# Nanobody variants against a beta-ketoacyl synthase-like protein

The target is a beta-ketoacyl synthase-like N-terminal domain-containing protein from Neisseriaceae.

Target sequence: MHFRLMNWSMASTHLVSPQHWYDWAHGSINPNTLPEIKPELSFLPALQRRRLSLSARLMFQAAYETVGEMRCPTVFVSHDGEINRSFELWQTLLRDGDVSPTSFGLSVHNALVGQWSMLRGDTHENTALAAQQDGWELAIMEAVALLHENAEQVLVVAADEPLRQPEIMANRAPFAYAVAALLARGGDWQLSRQSYLQDNGDYFGALNWVKNMILNRNSFTQFYQNSAWRWQCIR

Starting nanobody, numbered sequentially: QWQLVESGGGLVQAGGSLRLSCTASGFTVSGKSMGWYRQTAGNEREWVAFIRFSGFTTYADSVKGRFTISRDNAKNTVYLQMNSLKPEDTAVYYCAAMSNGFQDTSWGQGTPVTVSS

In silico complex, binder last:
Amino acid sequence: MHFRLMNWSMASTHLVSPQHWYDWAHGSINPNTLPEIKPELSFLPALQRRRLSLSARLMFQAAYETVGEMRCPTVFVSHDGEINRSFELWQTLLRDGDVSPTSFGLSVHNALVGQWSMLRGDTHENTALAAQQDGWELAIMEAVALLHENAEQVLVVAADEPLRQPEIMANRAPFAYAVAALLARGGDWQLSRQSYLQDNGDYFGALNWVKNMILNRNSFTQFYQNSAWRWQCIR
Amino acid sequence: QWQLVESGGGLVQAGGSLRLSCTASGFTVSGKSMGWYRQTAGNEREWVAFIRFSGFTTYADSVKGRFTISRDNAKNTVYLQMNSLKPEDTAVYYCAAMSNGFQDTSWGQGTPVTVSS
Repeated sequence: MHFRLMNWSMASTHLVSPQHWYDWAHGSINPNTLPEIKPELSFLPALQRRRLSLSARLMFQAAYETVGEMRCPTVFVSHDGEINRSFELWQTLLRDGDVSPTSFGLSVHNALVGQWSMLRGDTHENTALAAQQDGWELAIMEAVALLHENAEQVLVVAADEPLRQPEIMANRAPFAYAVAALLARGGDWQLSRQSYLQDNGDYFGALNWVKNMILNRNSFTQFYQNSAWRWQCIR
Repeated sequence: QWQLVESGGGLVQAGGSLRLSCTASGFTVSGKSMGWYRQTAGNEREWVAFIRFSGFTTYADSVKGRFTISRDNAKNTVYLQMNSLKPEDTAVYYCAAMSNGFQDTSWGQGTPVTVSS
């Protein structure tokens, strides 16, 4: 599939300047040696900022930096629907009723999408995906489908964070981050799914994509446990 | 055409202050991350200060506590207040607007700052 990448941005609690992101991409800095800094989100009213989770703050920071005041359809995706918040709420709810982890995770993620729409007064269609490793590429597929229906531009937002209880899940982001990309029809990028070749590397989804982009790679493959996606810039 | 125009540079004695301004034309700075860089002859541009669209600021260690970056979106302008200037701060100062994950940078033409001992 083809799309134009109009703009993109990333946010993190540890990598807050262009030099931090550059040094991280080149392996020159360990993010865990940097102070954790909470996003301020000064474009939002102060009382509403206090209600947002860390993941929501990072997603909204990346999204707003990408589109500013522009309103467009948005696809939100996270690894298992903010699994740390969902897991804490899931443990609390196990006393009181039968709620599947997947259904609950989708409900929490949809609440974040609703907060974005309400805070901006945006009435465009918003979609929430709960996907494991390749959610970034799956969200882009959804966005391209919307572009072919009648959307002029679509925003894709992805986030992930470390597990608070690491004994439960492996292969999650080494630090909390979000990435946002604004897509249009046509353009410079081709994305295709390929036959998977197993790799023993770490699969951090959109964070690996950010690294490839900072390293100025025009052709690369994103490897996941069950899939591989070829990214190629067409000149 | 898109332009960033820096002003406020000049000659100042050590310990003095200058305020640099950077006004955008042909685009708005609203929703963009902005920075100041400086360059001495024969060297690459050095990052000085950065302001995210959100208002969050960061500084190079060499200027922390002496320099302050700020933004006025209504005036489409970014400022760099430089206090307690040192001869080592002598450089051409560049305003920058960033997009595409900080990979695309729009530069101003630069404003020279000279700090005499």

All structures and binding effects here are computed predictions, not laboratory measurements.

## 1. S54L

With S54L applied, predicted binding is reduced. In the binder's CDR2, Ser54 makes a backbone hydrogen bond to target Ser42. Leucine trades it for packing against target Leu41, Phe43 and Gln61, while binder Met98 loses contact with target Pro18. The new packing apparently does not compensate, and the starting design remains the incumbent.

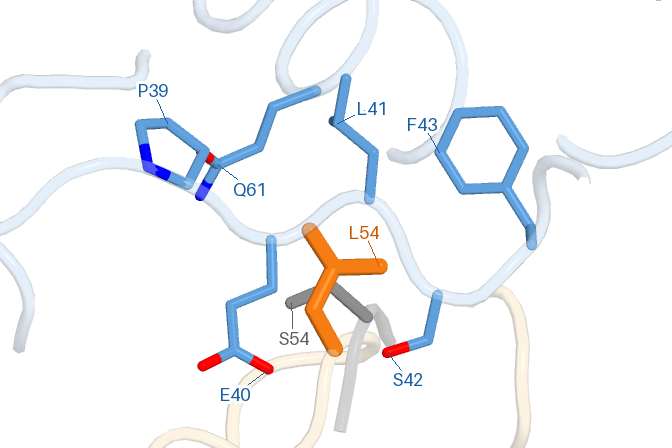
S54L near target Leu41, Ser42, Phe43 and Gln61, with the old side chain gray, the new one orange and target residues blue. The close-ups each come from a single predicted structure, whose polar contacts are dashed; some don't hold up in repeat predictions, and the text doesn't count them.

## 2. F53I

With F53I, the binder is predicted to perform like the incumbent. Phe53 in CDR2 lies against target Tyr64 and Glu65, whereas isoleucine reaches only Glu65. The aromatic ring seems dispensable, but the mutation is not kept.

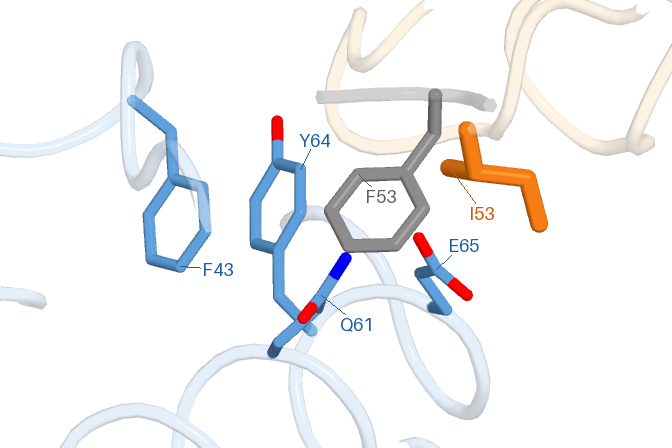
F53I beside target Tyr64 and Glu65.

## 3. G101W, F102R

In silico, the G101W/F102R variant's affinity falls far below the incumbent's. In CDR3, Gly101 hydrogen-bonds backbone to backbone with Trp8 on a target strand, and binder Phe102 rests on target Met10, Pro18 and Trp21. The variant cannot be placed reliably. Bulk beside the strand or charge on a nonpolar patch could each be responsible.

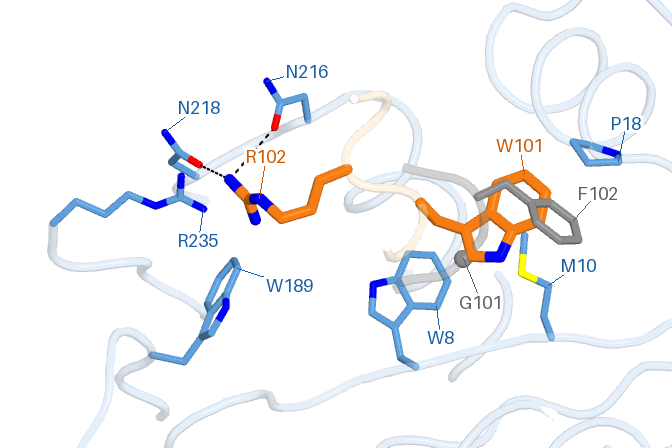
G101W and F102R with target Trp8, Met10 and Pro18.

## 4. F53H, G101I, Q103A

With F53H, G101I and Q103A applied, expected binding is greatly reduced, and no convincing complex emerges. Histidine makes binder position 53 more polar, isoleucine adds a branched side chain beside the target strand, and alanine shortens CDR3's Gln103, which contacts target Ile214. Replacing Gly101 is a shared suspect with variant 3, although neither isolates it.

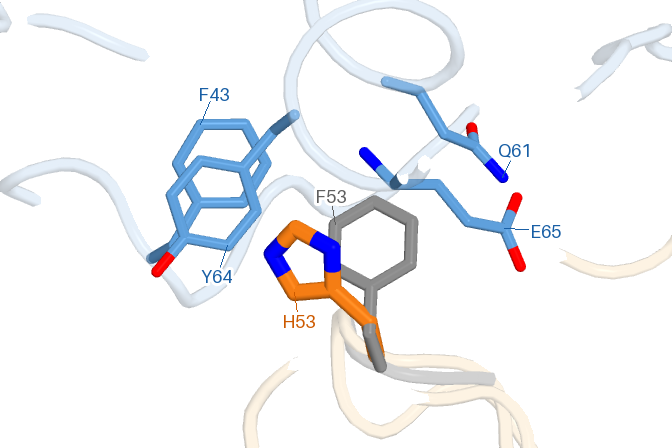
F53H, laid onto the incumbent's pose, near target Tyr64 and Glu65.

## 5. S33Y

With S33Y, the binder is predicted to underperform the incumbent by a wide margin. Ser33 in CDR1 only grazes target Glu65. The much larger tyrosine may not fit this version of the interface, but without a dependable pose the contacts cannot tell us.

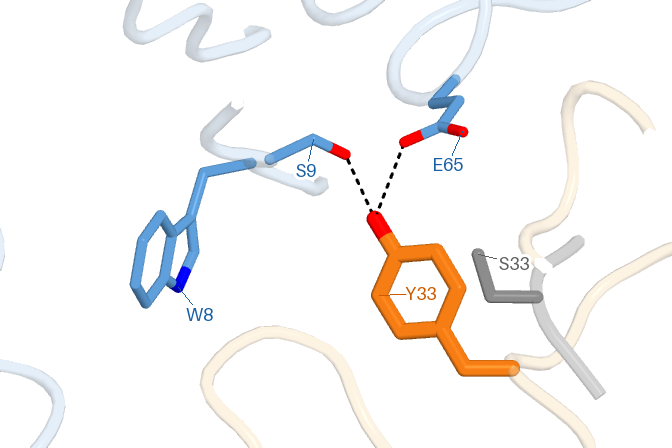
S33Y with target Trp8, Ser9 and Glu65.

## 6. S54G, G101L, Q103A

The S54G/G101L/Q103A variant's computed affinity declines sharply, and its binding geometry is uncertain. The original residues contact target Ser42, Trp8 and Ile214, respectively. Glycine may loosen CDR2, leucine may crowd the target strand, and alanine may give up packing. Their effects cannot be separated.

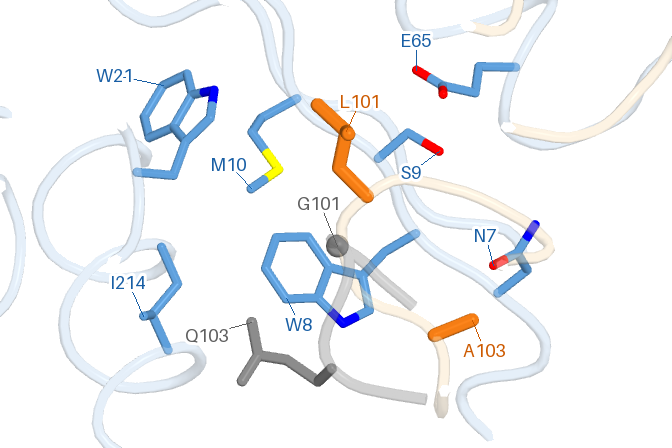
G101L and Q103A, laid onto the incumbent's pose, near target Trp8 and Ile214.

## 7. S33H, D104L, T105V

With S33H, D104L and T105V applied, modelled binding is reduced. Histidine packs against target Glu65, while CDR3 positions 104 and 105 make no lasting target contact before or after. Binder Asn100 gains packing on target Asn7 but loses its backbone hydrogen bonds to Asn7 and Trp8, and binder Phe56 leaves target Val16. These losses plausibly outweigh the gains.

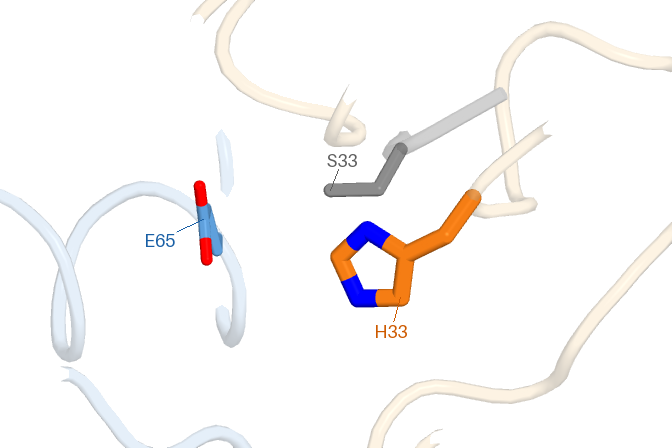
S33H beside target Glu65.

## 8. F50V

With F50V, the binder is predicted to outperform the incumbent, and replaces it. Both side chains at this CDR2 position touch target Pro18, but with valine the binder's framework Trp47 reaches that proline too. The smaller residue may let the tryptophan settle against the proline ring. Binder Met98 loses its Pro18 contact, as in variant 1, so that contact seems inessential.

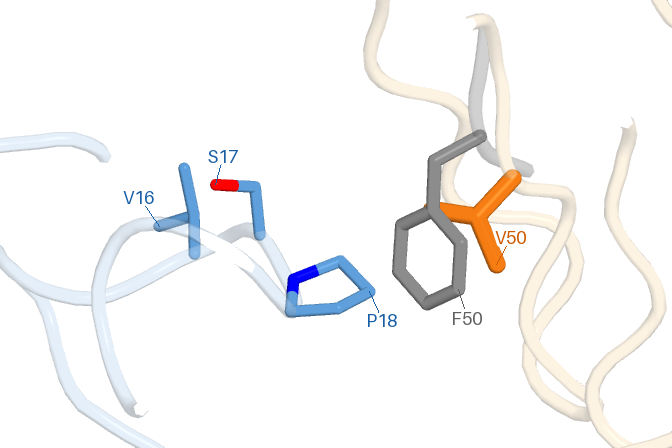
F50V with target Val16, Ser17 and Pro18.

## 9. F56M, N100R, Q103I

In silico, the F56M/N100R/Q103I variant's affinity declines relative to the new incumbent. In CDR3, Arg100 keeps the backbone bonds to the target strand, but its side chain bonds to the backbone of target Leu5 instead of Trp8. Binder Ile103 touches target Trp8 as well as Ile214. In CDR2, Met56 keeps target Val16 but loses Ile37. Losing the broad aromatic ring or the short asparagine's bond could explain the decline.

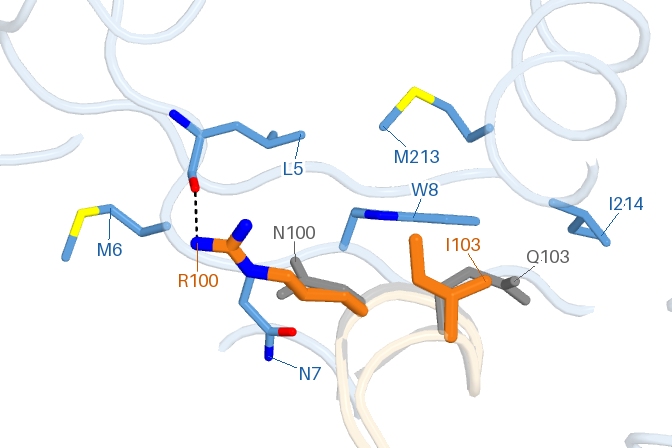
N100R and Q103I with target Leu5, Asn7, Trp8 and Ile214.

## 10. R52W, N100F

With R52W and N100F applied, predicted binding is much weaker, and no reliable pose is found. Arg52 in CDR2 forms a salt bridge with target Glu65 and a hydrogen bond to the backbone of target Met10. Binder Asn100 bonds to the same strand. Tryptophan lacks the charge and phenylalanine the polar amide, so either could be costly.

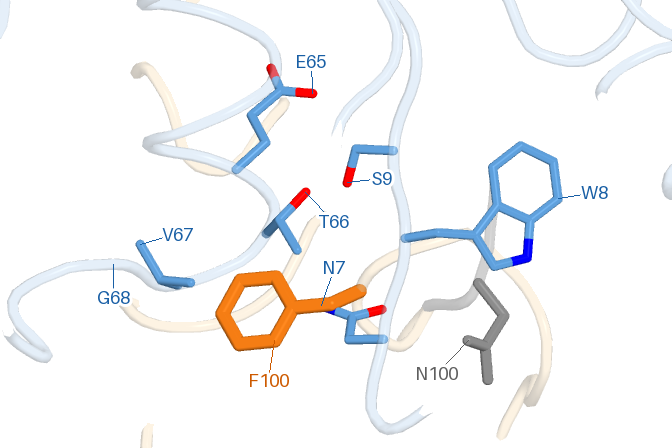
N100F, laid onto the incumbent's pose, near target Asn7, Trp8 and Ser9.

## 11. S33Y

With S33Y, now alongside Val50, the binder is again predicted to fall far short of the incumbent. Binder Ser33 has no persistent target contact here, and the tyrosine variant cannot be positioned with confidence. F50V alone evidently does not make tyrosine acceptable.

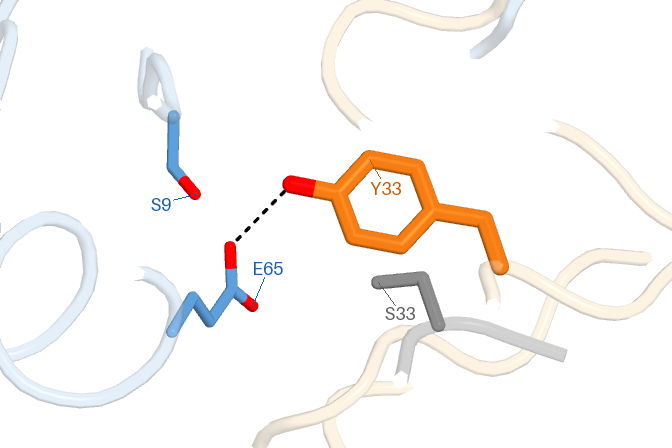
S33Y near target Ser9 and Glu65.

## 12. F53I, S54T

The F53I/S54T variant's computed affinity improves over the incumbent, and both mutations carry forward. Binder Ile53 retains target Tyr64 and Glu65 but gives up Gly68. Binder Thr54 keeps the backbone bond to target Ser42 and the contact with Phe43, and exchanges a hydrogen bond to Glu65 for packing on Tyr64 and Glu65.

Threonine's extra methyl group may fill space beside this target helix without leucine's bulk. F53I alone is neutral in variant 2, but that background differs, so credit belongs to the pair.

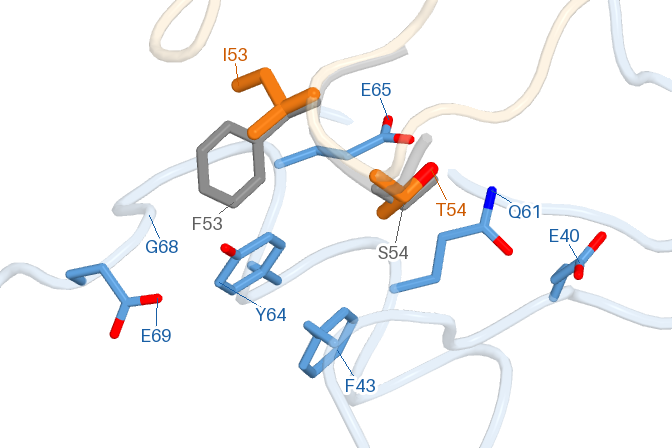
F53I and S54T with target Phe43, Tyr64 and Glu65.

## 13. V50Y, G101F

With V50Y and G101F applied, expected binding drops steeply, leaving no trustworthy pose. Tyrosine restores bulk where binder Val50 meets target Pro18, and phenylalanine adds a ring where binder Gly101 bonds to target Trp8. Crowding at either site is plausible.

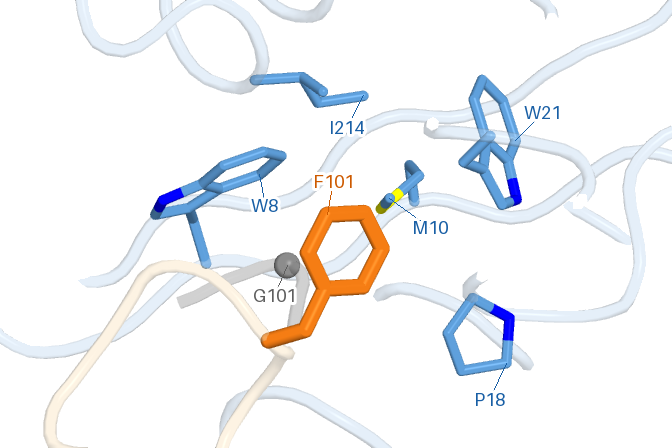
G101F, laid onto the incumbent's pose, among target Trp8, Met10 and Trp21.

## 14. R52E, N100S, F102Y

With R52E, N100S and F102Y, the binder is predicted to underperform the incumbent severely, and its placement is unresolved. Glutamate at binder position 52 would turn the salt bridge with target Glu65 into repulsion. Serine offers target Trp8 less surface, and tyrosine adds a hydroxyl near target Met10 and Pro18. Charge reversal is the natural suspect, though it is not tested alone.

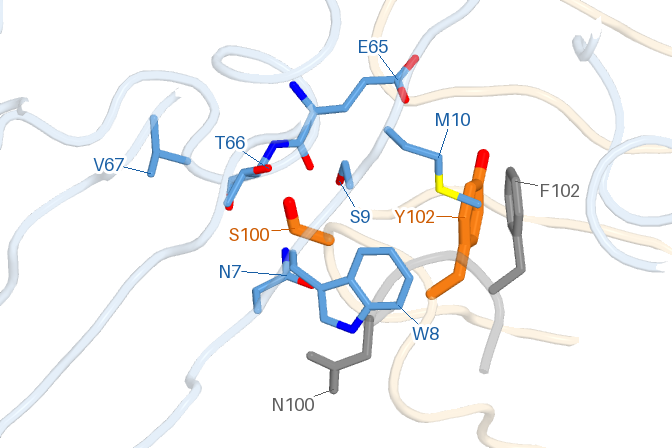
N100S and F102Y, laid onto the incumbent's pose, near target Asn7, Trp8 and Met10.

## 15. S33Y, S99T, F102Y

In silico, the S33Y/S99T/F102Y variant's affinity improves, making it the incumbent. Where binder Ser33 has no stable contact, Tyr33 hydrogen-bonds to target Ser9 and Glu65 and packs against the latter, bridging strand and helix. In CDR3, Thr99 just brushes target Asn7, as serine does, and binder Tyr102 preserves the packing on target Met10 and Pro18.

The new bonds are an appealing explanation, but recall that S33Y alone fares very poorly in variants 5 and 11. Its effect appears to depend on context, supplied by the mutations at 53 and 54, those at 99 and 102, or some combination.

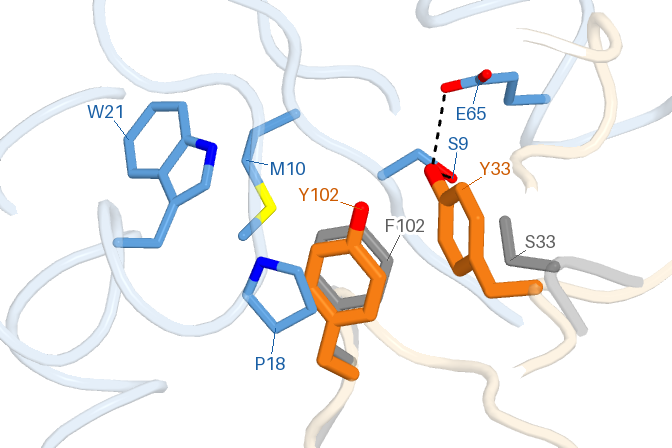
S33Y and F102Y with target Ser9, Met10, Pro18 and Glu65.

## 16. I53R

With I53R applied, predicted binding is greatly reduced, so the incumbent stands. Binder Arg53 keeps target Glu65 and bonds to the backbone of Thr66, but leaves Tyr64, which binder Thr54 now touches. Binder Arg52 switches its hydrogen bond from the backbone of target Met10 to that of Val16, and binder Phe56 loses both target Val16 and Ile37. The long, charged side chain seems to gain one bond at the price of disturbing CDR2.

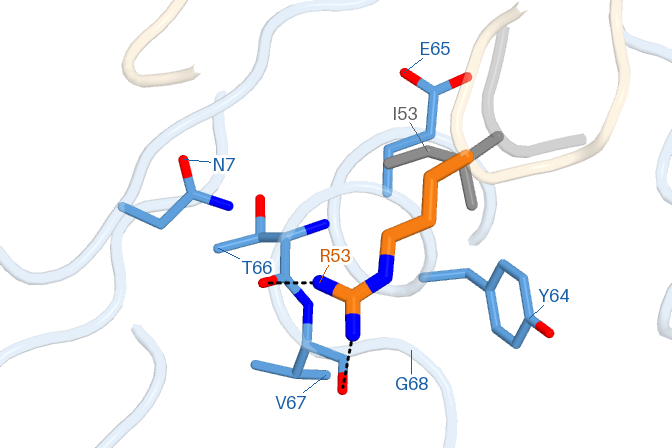
I53R beside target Tyr64, Glu65 and Thr66.

## What this target wants

The best design is variant 15, carrying S33Y, F50V, F53I, S54T, S99T and F102Y. It is predicted to bind far better than the start, with a confidently modelled interface.

Final sequence: QWQLVESGGGLVQAGGSLRLSCTASGFTVSGKYMGWYRQTAGNEREWVAVIRITGFTTYADSVKGRFTISRDNAKNTVYLQMNSLKPEDTAVYYCAAMTNGYQDTSWGQGTPVTVSS

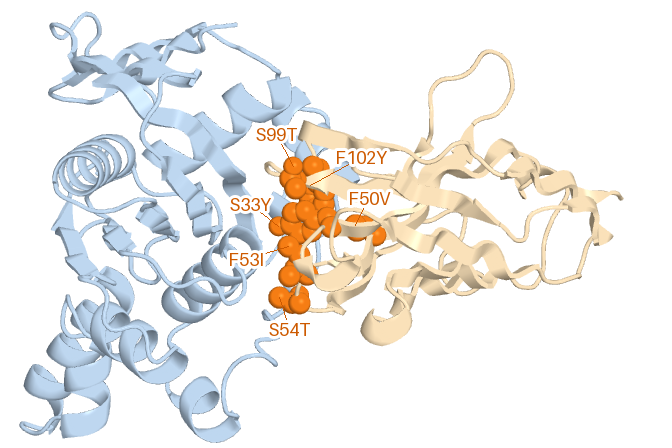
The final complex, with the target pale blue, the binder pale orange and side chains that differ from the start as orange spheres.

Along the target strand at Asn7 and Trp8, the predictions favor hydrogen bonds from binder Asn100 and Gly101, with binder Gln103 resting on target Ile214. Around target Glu65, they favor a positive Arg52, a hydrophobic residue at 53 and a compact threonine at 54 on the binder. Binder Tyr33 joins this network, but is favored only in the final combination.

The target's nonpolar patches call for hydrophobic side chains of matching size. Binder Val50 and Trp47 share target Pro18, an aromatic ring at binder position 102 covers target Met10 and Pro18, and binder Phe56 spans target Val16 and Ile37, with binder Thr58 also touching Val16.

The predictions disfavor arginine at binder position 53, leucine at 54 and a large ring at 50. Every variant replacing binder Arg52, Asn100 or Gly101 also fares worse, so these are best retained, with the caveat that none is mutated alone.